Mutating an antibody Fv against a HEPN domain protein

An isoleucine in a loop between helices sits at the heart of this site, on a HEPN domain-containing protein from Bacillota. The antibody's heavy chain gathers around it, while the light chain meets a nearby methionine and lysine. All structures and binding effects here are computed rather than measured, and may be mistaken.

Target sequence: MYDTSANRSYYAIFHAARAVLALDGLDFKKHSGVISNFQMRYIKTGIFDKQLSNIIKSAFSLRTESDYEDFYVIAKADVETQVKEADIFYHAISEYIHEKNKKEIRTTTLGAYNS

Starting Fv: VH: DVQLQESGPSLVKPSQTLSLTCSVTGDTSRILVWSWIRKFPGNRLEYMGFVNIFGNTFYNPSLKSRISITRDTSKNQYYLDLNSVTTEDTATYYCANLVDDYWGQGTLVTVSA VL: DIVLTQSPATLSVTPGNSVSLSCRASQSVEIYLHWYQQKSHESPRLLIKYASTLESGIPSRFSGSGSGTDFTLSINSVETEDFGMYFCQQTDSNLKTFGGGTKLEIK

This is the structural model for those sequences.
Amino acid sequence: MYDTSANRSYYAIFHAARAVLALDGLDFKKHSGVISNFQMRYIKTGIFDKQLSNIIKSAFSLRTESDYEDFYVIAKADVETQVKEADIFYHAISEYIHEKNKKEIRTTTLGAYNS
Amino acid sequence: DVQLQESGPSLVKPSQTLSLTCSVTGDTSRILVWSWIRKFPGNRLEYMGFVNIFGNTFYNPSLKSRISITRDTSKNQYYLDLNSVTTEDTATYYCANLVDDYWGQGTLVTVSA
Amino acid sequence: DIVLTQSPATLSVTPGNSVSLSCRASQSVEIYLHWYQQKSHESPRLLIKYASTLESGIPSRFSGSGSGTDFTLSINSVETEDFGMYFCQQTDSNLKTFGGGTKLEIK
Repeated sequence: MYDTSANRSYYAIFHAARAVLALDGLDFKKHSGVISNFQMRYIKTGIFDKQLSNIIKSAFSLRTESDYEDFYVIAKADVETQVKEADIFYHAISEYIHEKNKKEIRTTTLGAYNS
Repeated sequence: DVQLQESGPSLVKPSQTLSLTCSVTGDTSRILVWSWIRKFPGNRLEYMGFVNIFGNTFYNPSLKSRISITRDTSKNQYYLDLNSVTTEDTATYYCANLVDDYWGQGTLVTVSA
Repeated sequence: DIVLTQSPATLSVTPGNSVSLSCRASQSVEIYLHWYQQKSHESPRLLIKYASTLESGIPSRFSGSGSGTDFTLSINSVETEDFGMYFCQQTDSNLKTFGGGTKLEIK
């Protein structure tokens, strides 16, 4: 079944969003709090392309449907699309971190995340 | 703590350019965007636009041909230019970061002959 | 433009009573609706973000509810310091818009 792969892709996207929020000193207990704050801070301010908003919303919706419907079957194409979108999301976050670090002498937030 | 302060002329003549400066002090390391908002007589608020840390801007379409928002990151200053003003541009002008709720104290600009 | 309609325009209340303020959006703004208070000669102050999340430092007598197009700000047991203007604001679109405001005044 593709449910486990969809969950892994969602957690990759979600943790990347949490990582960038953590760089700015923010942590949220609920997944919905992470998503809404990511939108407000980084999408609706023009820091990231709207594509990233669609990626994280889509991943959350797919995970939610898979978790609540025992007979829900995730098509292989949908899982493969989400894996590709997780790569896009991660690359965008990595580029943001690199560009922000170029303007600063220190990289304190990335270190705190890995700890 | 972050503090914002608007500065510029309090009186501008019609057809001139209104130019305001937002000066920012404090730890801005997590501030990614700077907005301008104005409040007209009668308590109507209007969002004017923003500039972010990468220099990308968004402008209210109703102002797009007249508005420019720019920055000087070395001075922690952000600028509003509004061209060809009329008396309808009389308002209190605020610079703000809406995400974390930082506002300047506001500056009243009157457009009058 | 997403239009936010606030009602009532003015609300007179005796301190100690509870009130509700309405904000209606012309199209869905999901949860991206926020409430501000502005007292005379002050800058706006955020009370509620994302429809229902109380901003840090705001008294718990303030609460928000709703999603989509219909939103409510509630003040339980109004205090004298609560009088002033209240604005809703949506941030679902790049063009942020504000409601026309509700003036809360002493009865």

The prefixes H: and L: mark the antibody's heavy and light chains, and target residues have no prefix. Numbering is sequential along each chain. Each candidate is made from, and compared with, the best design so far, called the parent.

1. H:R30E with H:V33G ranks far worse than the starting design. In the parent, these CDR-H1 residues rest against D24 and T45, respectively. The candidate has no reliable pose, so explanations are tentative: glutamate could be repelled by D24, and glycine removes the side chain that meets T45.

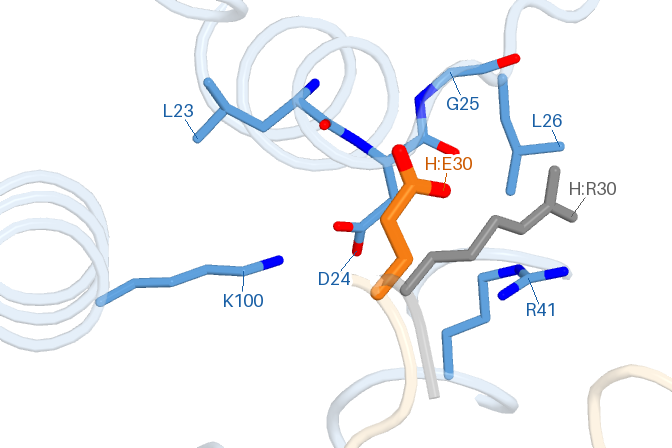
Close-up of H:R30E near D24, R41 and K100, with the old side chain in gray, the new one in orange and target residues in blue. Here and below, any dashes link polar atoms that lie close in one sampled model; the discussion ignores those that don't recur across predictions.

2. H:F50T with H:V99Y underperforms badly in silico. Before mutation, H:F50 in CDR-H2 lies against T45, and H:V99 in CDR-H3 against R41. The model cannot place the candidate with confidence. Losing one ring may leave a gap, while adding the other may cause crowding.

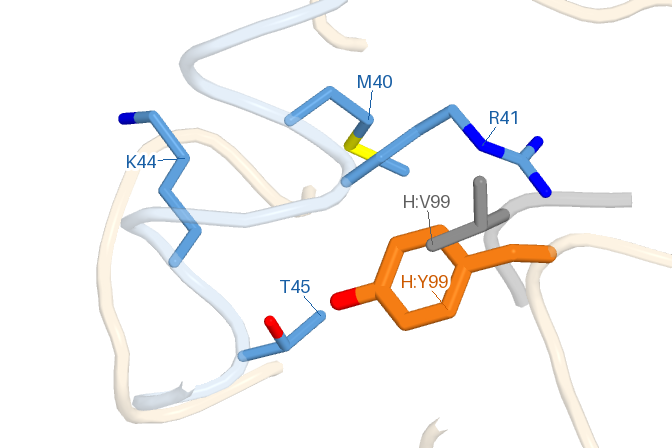
Close-up of H:V99Y with M40, R41, K44 and T45.

3. For H:N52I with L:Y50N, the predicted effect is strongly negative. H:N52 in CDR-H2 hydrogen bonds to the backbone of T45 and G46, which an isoleucine side chain cannot do. L:Y50 in CDR-L2 bonds to N37 and covers M40, a reach asparagine probably lacks. No dependable pose emerges, and either mutation could be responsible.

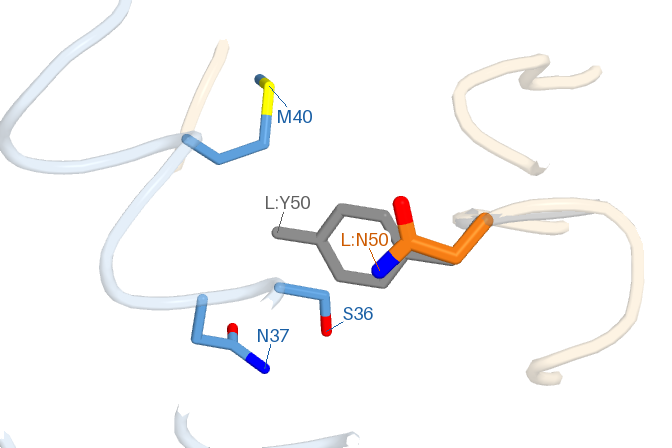
Close-up of L:Y50N with S36, N37 and M40.

4. H:W34L ranks far better and becomes the parent. Neither residue at this CDR-H1 position makes steady contact with the target, but the pose shifts. H:V33 now meets I47, H:F50 meets G46, and H:N52 bonds to the I47 backbone. CDR-H1 gives up contacts with D24, Y42 and K100. The smaller side chain may act indirectly, letting the antibody's loops settle differently.

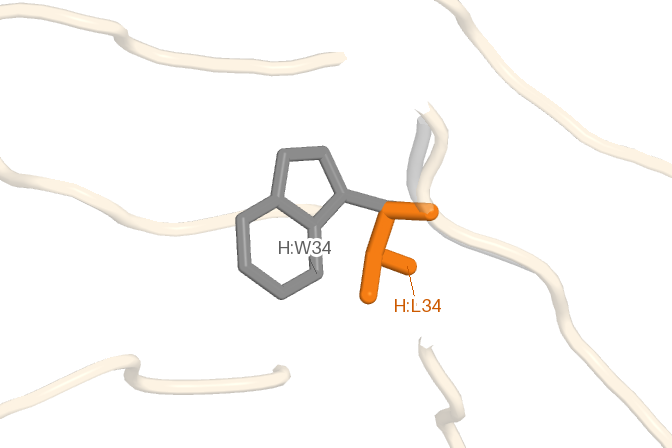
Close-up of H:W34L, with no target residue near enough to be drawn.

5. With H:N52R, the modelled interaction gets much weaker. The parent's asparagine hydrogen bonds to the backbone of G46 and I47, whereas the arginine candidate finds no convincing pose. Arginine can donate hydrogen bonds too, but is probably too long for this close approach.

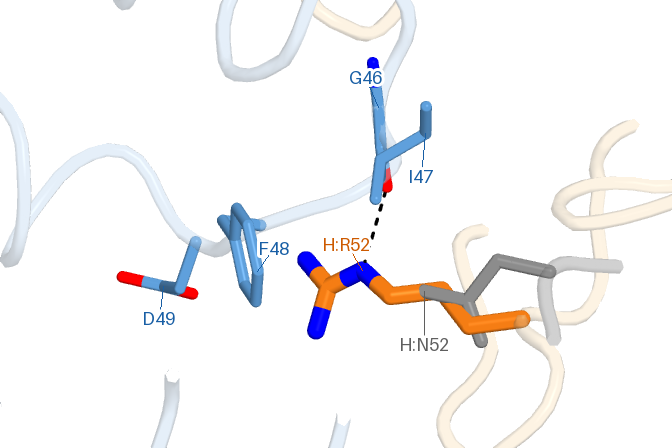
Close-up of H:N52R with G46, I47, F48 and D49.

6. H:I31F with H:F50Y ranks worse. In CDR-H1, H:I31 only grazes K103, and phenylalanine finds no lasting contact. The ring at H:50 moves from G46 to T45 as the pose shifts. H:R30 gains bonds to D24 and R41, but H:L32, H:V33 and H:N52 lose contacts with I47, apparently a poor exchange.

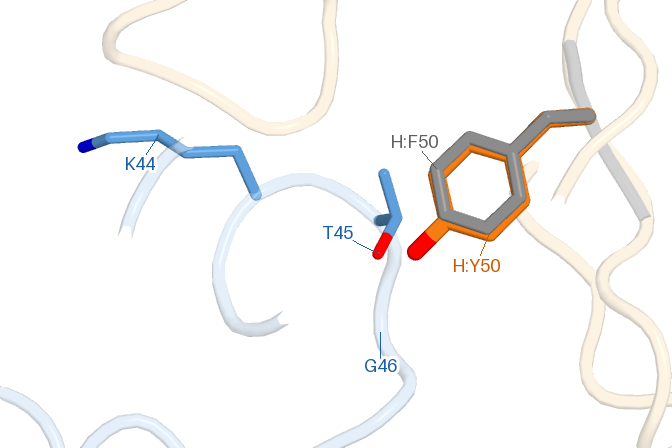
Close-up of H:F50Y with K44, T45 and G46.

7. The candidate carrying H:F54I and L:D92V is expected to be a much weaker binder. H:F54 in CDR-H2 nestles against F48, E95, Y96 and E99, while L:D92 in CDR-L3 holds K44 through a salt bridge and a backbone hydrogen bond. The new pose is uncertain, but losing either the broad ring or the charge could plausibly hurt.

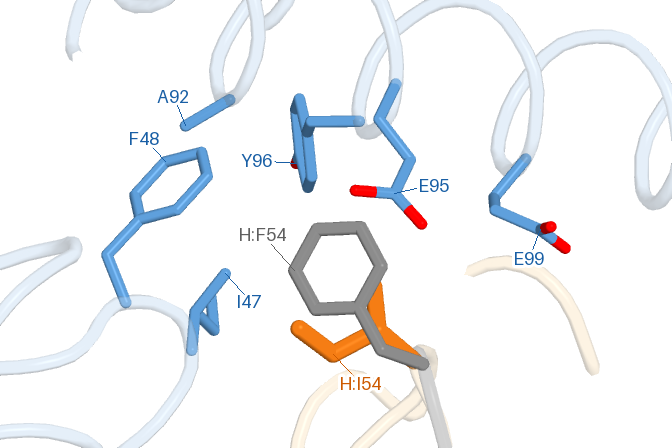
Close-up of H:F54I with I47, F48, A92, E95, Y96 and E99.

8. L:Y50L with L:T91D ranks about level with the parent, which stays. Leucine keeps tyrosine's contact with M40. In CDR-L3, threonine skims K44, and aspartate only skims M40 and K44. The pose shifts, trading heavy-chain contacts on G46 and I47 for others on Y42 and T45, with no evident net benefit.

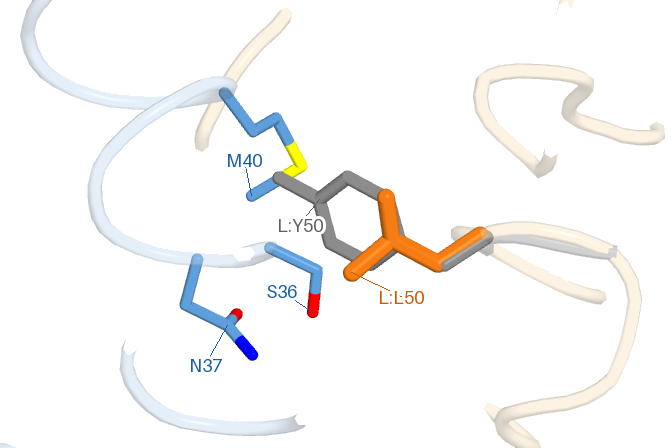
Close-up of L:Y50L with S36, N37 and M40.

9. For H:D101N, the predicted effect is neutral, and the parent is kept. This CDR-H3 position has no steady target contact with or without its charge. Elsewhere, H:F54 reaches I47 and H:D100 forms a salt bridge with R41, yet these additions bring no clear gain.

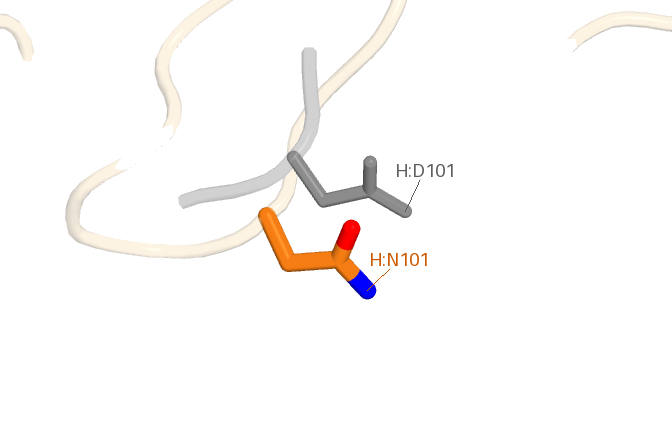
Close-up of H:D101N, with no target residue near enough to be drawn.

10. H:I31G with H:L32D outperforms the parent in silico, and both mutations are carried forward. Where isoleucine brushed K103, glycine makes a backbone hydrogen bond to it. Aspartate keeps leucine's packing against I47 and Y96, adding a hydrogen bond to Y96 and a salt bridge with K100. H:F54 also reaches I47. A flexible backbone and a negative charge seem to suit this lysine-bearing helix, though their contributions cannot be separated.

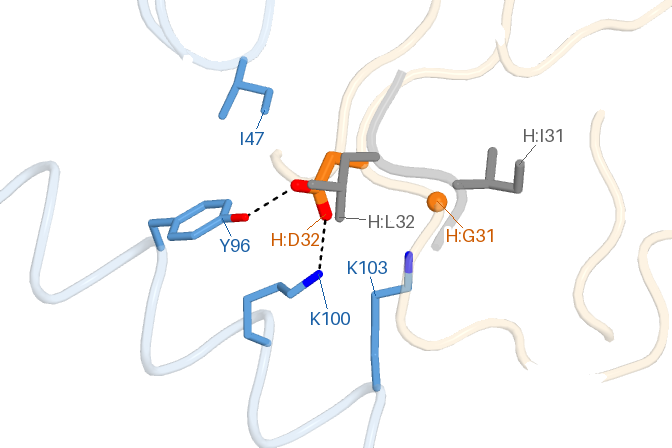
Close-up of H:I31G and H:L32D with I47, Y96, K100 and K103.

11. H:I53L leaves the modelled interaction essentially unchanged and is not adopted. Isoleucine in CDR-H2 lies along Y96, E99, K100 and K103. Leucine retains only Y96, and H:F54 loses I47. The contacts alone do not explain why this costs so little.

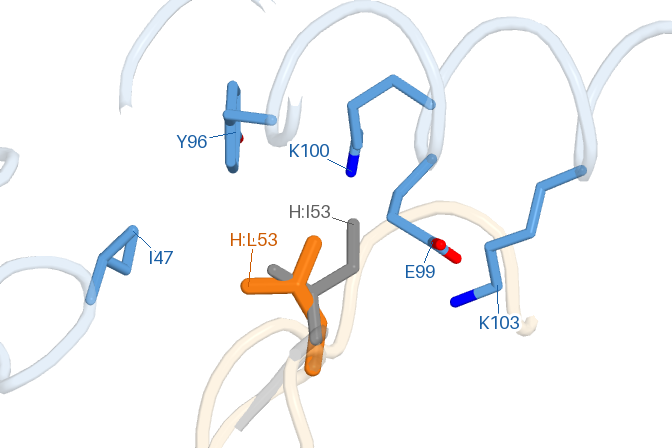
Close-up of H:I53L with I47, Y96, E99, K100 and K103.

12. L:Y50R ranks far worse. Arginine leans on M40 just as tyrosine does, so the cause may lie in its charge or in changes elsewhere. H:D32 loses I47, and H:R30 comes close to the similarly charged R41. New contacts with R41 from H:V99 and H:D100 evidently do not compensate.

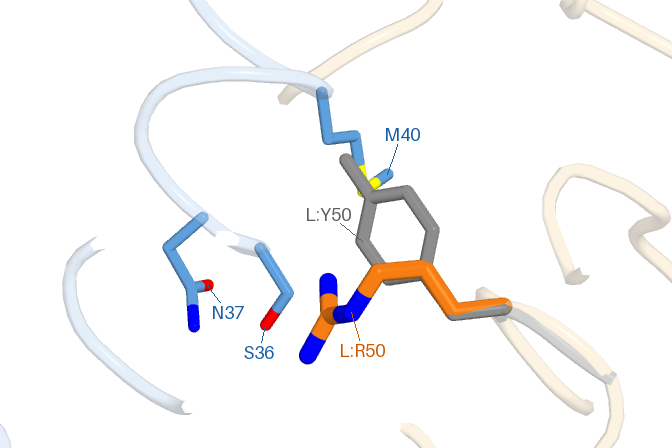
Close-up of L:Y50R with S36, N37 and M40.

13. With H:F50Y and H:N52T, the predicted effect is sharply negative. Packing on G46 and hydrogen bonds to the G46 and I47 backbone give way to glancing contacts. H:D32 also approaches the negatively charged D24, and L:Y32 loses M40, although H:D100 pairs with R41. Even these modest chemical changes appear to spoil the fit around the target loop.

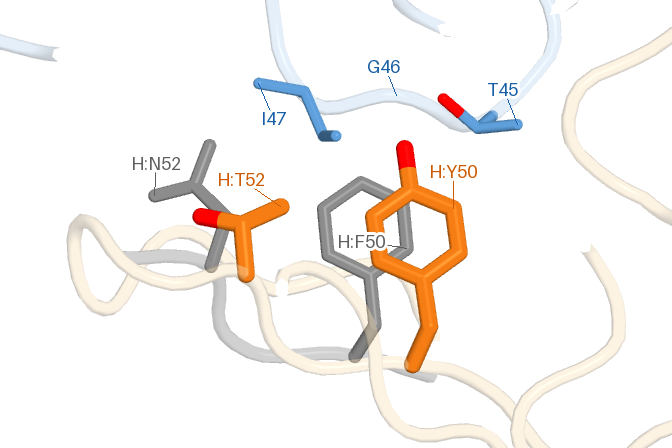
Close-up of H:F50Y and H:N52T with T45, G46 and I47.

14. H:T28L with H:F50L underperforms by a wide margin in silico. H:T28 in CDR-H1 hydrogen bonds to T107 and, through its backbone, to K103. Leucine keeps neither bond, and the leucine at H:50 scarcely reaches G46, where the ring packed. H:G31 also loses its bond to K103, and H:D32 its I47 contact and Y96 bond, suggesting a broader loosening of CDR-H1.

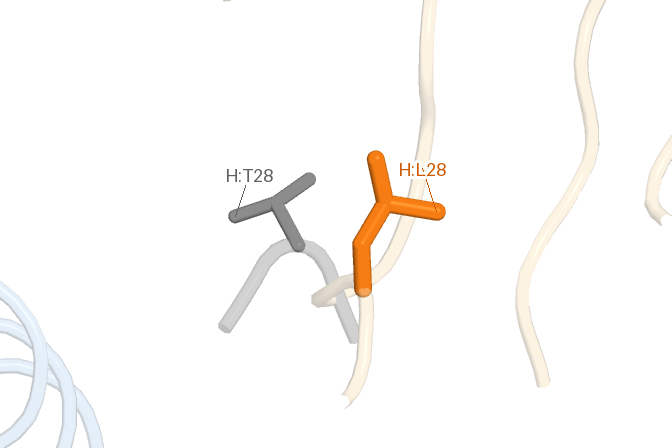
Close-up of H:T28L, with no target residue near enough to be drawn.

15. Combining H:S29L and H:F54H makes the modelled interaction much weaker. The backbone bond from H:S29 in CDR-H1 to K100 disappears. Histidine keeps F48 and bonds to the A92 backbone, but abandons phenylalanine's contacts with I47, E95, Y96 and E99. The pose shifts, and H:G31 and H:D32 lose hydrogen bonds. The new bond seems too little to offset these losses.

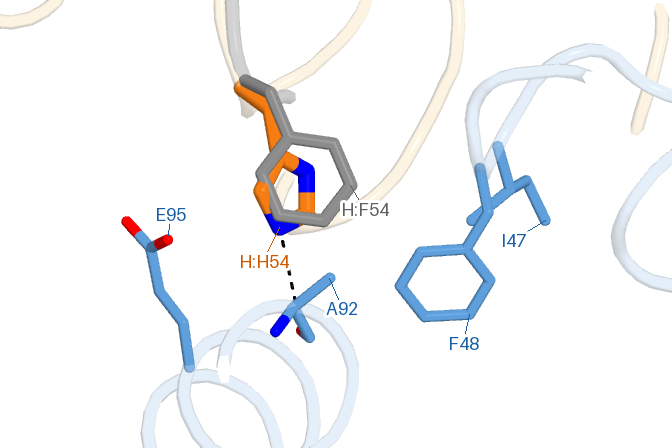
Close-up of H:F54H with I47, F48, A92 and E95.

16. H:T28H with H:N52T is expected to be a far weaker binder than the parent. Histidine loses the bonds that H:T28 makes to K103 and T107. Threonine at H:52 again only brushes G46 and I47, perhaps too short to reach their backbone as asparagine does. Either loss could account for the outcome.

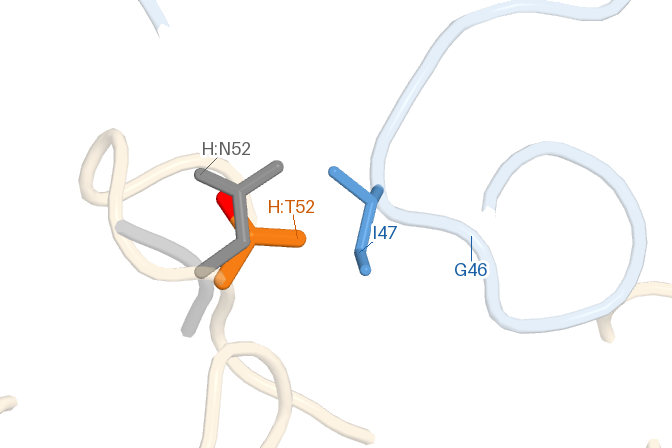
Close-up of H:N52T with G46 and I47.

The best design overall is candidate 10, carrying H:I31G, H:L32D and H:W34L. It ranks far better than the start, and its interface is predicted with confidence.

Final Fv: VH: DVQLQESGPSLVKPSQTLSLTCSVTGDTSRGDVLSWIRKFPGNRLEYMGFVNIFGNTFYNPSLKSRISITRDTSKNQYYLDLNSVTTEDTATYYCANLVDDYWGQGTLVTVSA VL: DIVLTQSPATLSVTPGNSVSLSCRASQSVEIYLHWYQQKSHESPRLLIKYASTLESGIPSRFSGSGSGTDFTLSINSVETEDFGMYFCQQTDSNLKTFGGGTKLEIK

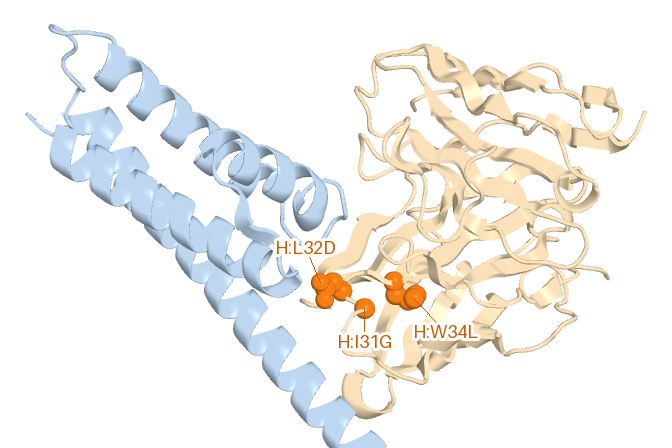
The whole final complex, with the target in pale blue, the binder in pale orange and side chains that differ from the start as orange spheres.

The predictions favor a close fit around the target's G46 and I47. Asparagine at H:52 bonds to their backbone, with H:V33, H:F50 and H:F54 packed around them. Leucine is preferred to tryptophan at H:34, even without touching the target. Along the helix from Y96 to T107, the model favors small or polar CDR-H1 residues: H:T28, H:S29, H:G31 and the acidic H:D32. Beside them, H:53 accepts isoleucine or leucine. On the light chain, the favored arrangement has L:D92 and L:K96 holding K44, with L:Y32 and a tyrosine, or possibly leucine, at L:50 covering M40.

The clearest mutations to avoid are arginine at H:52 or L:50, each strongly unfavorable by itself in the predictions. Other replacements of H:N52, and those of H:T28, H:F50 and H:F54, also fare poorly, though they appear only in pairs. A salt bridge to R41 offers no evident predicted advantage, so the contacts to protect are those with the target loop and its neighboring helix.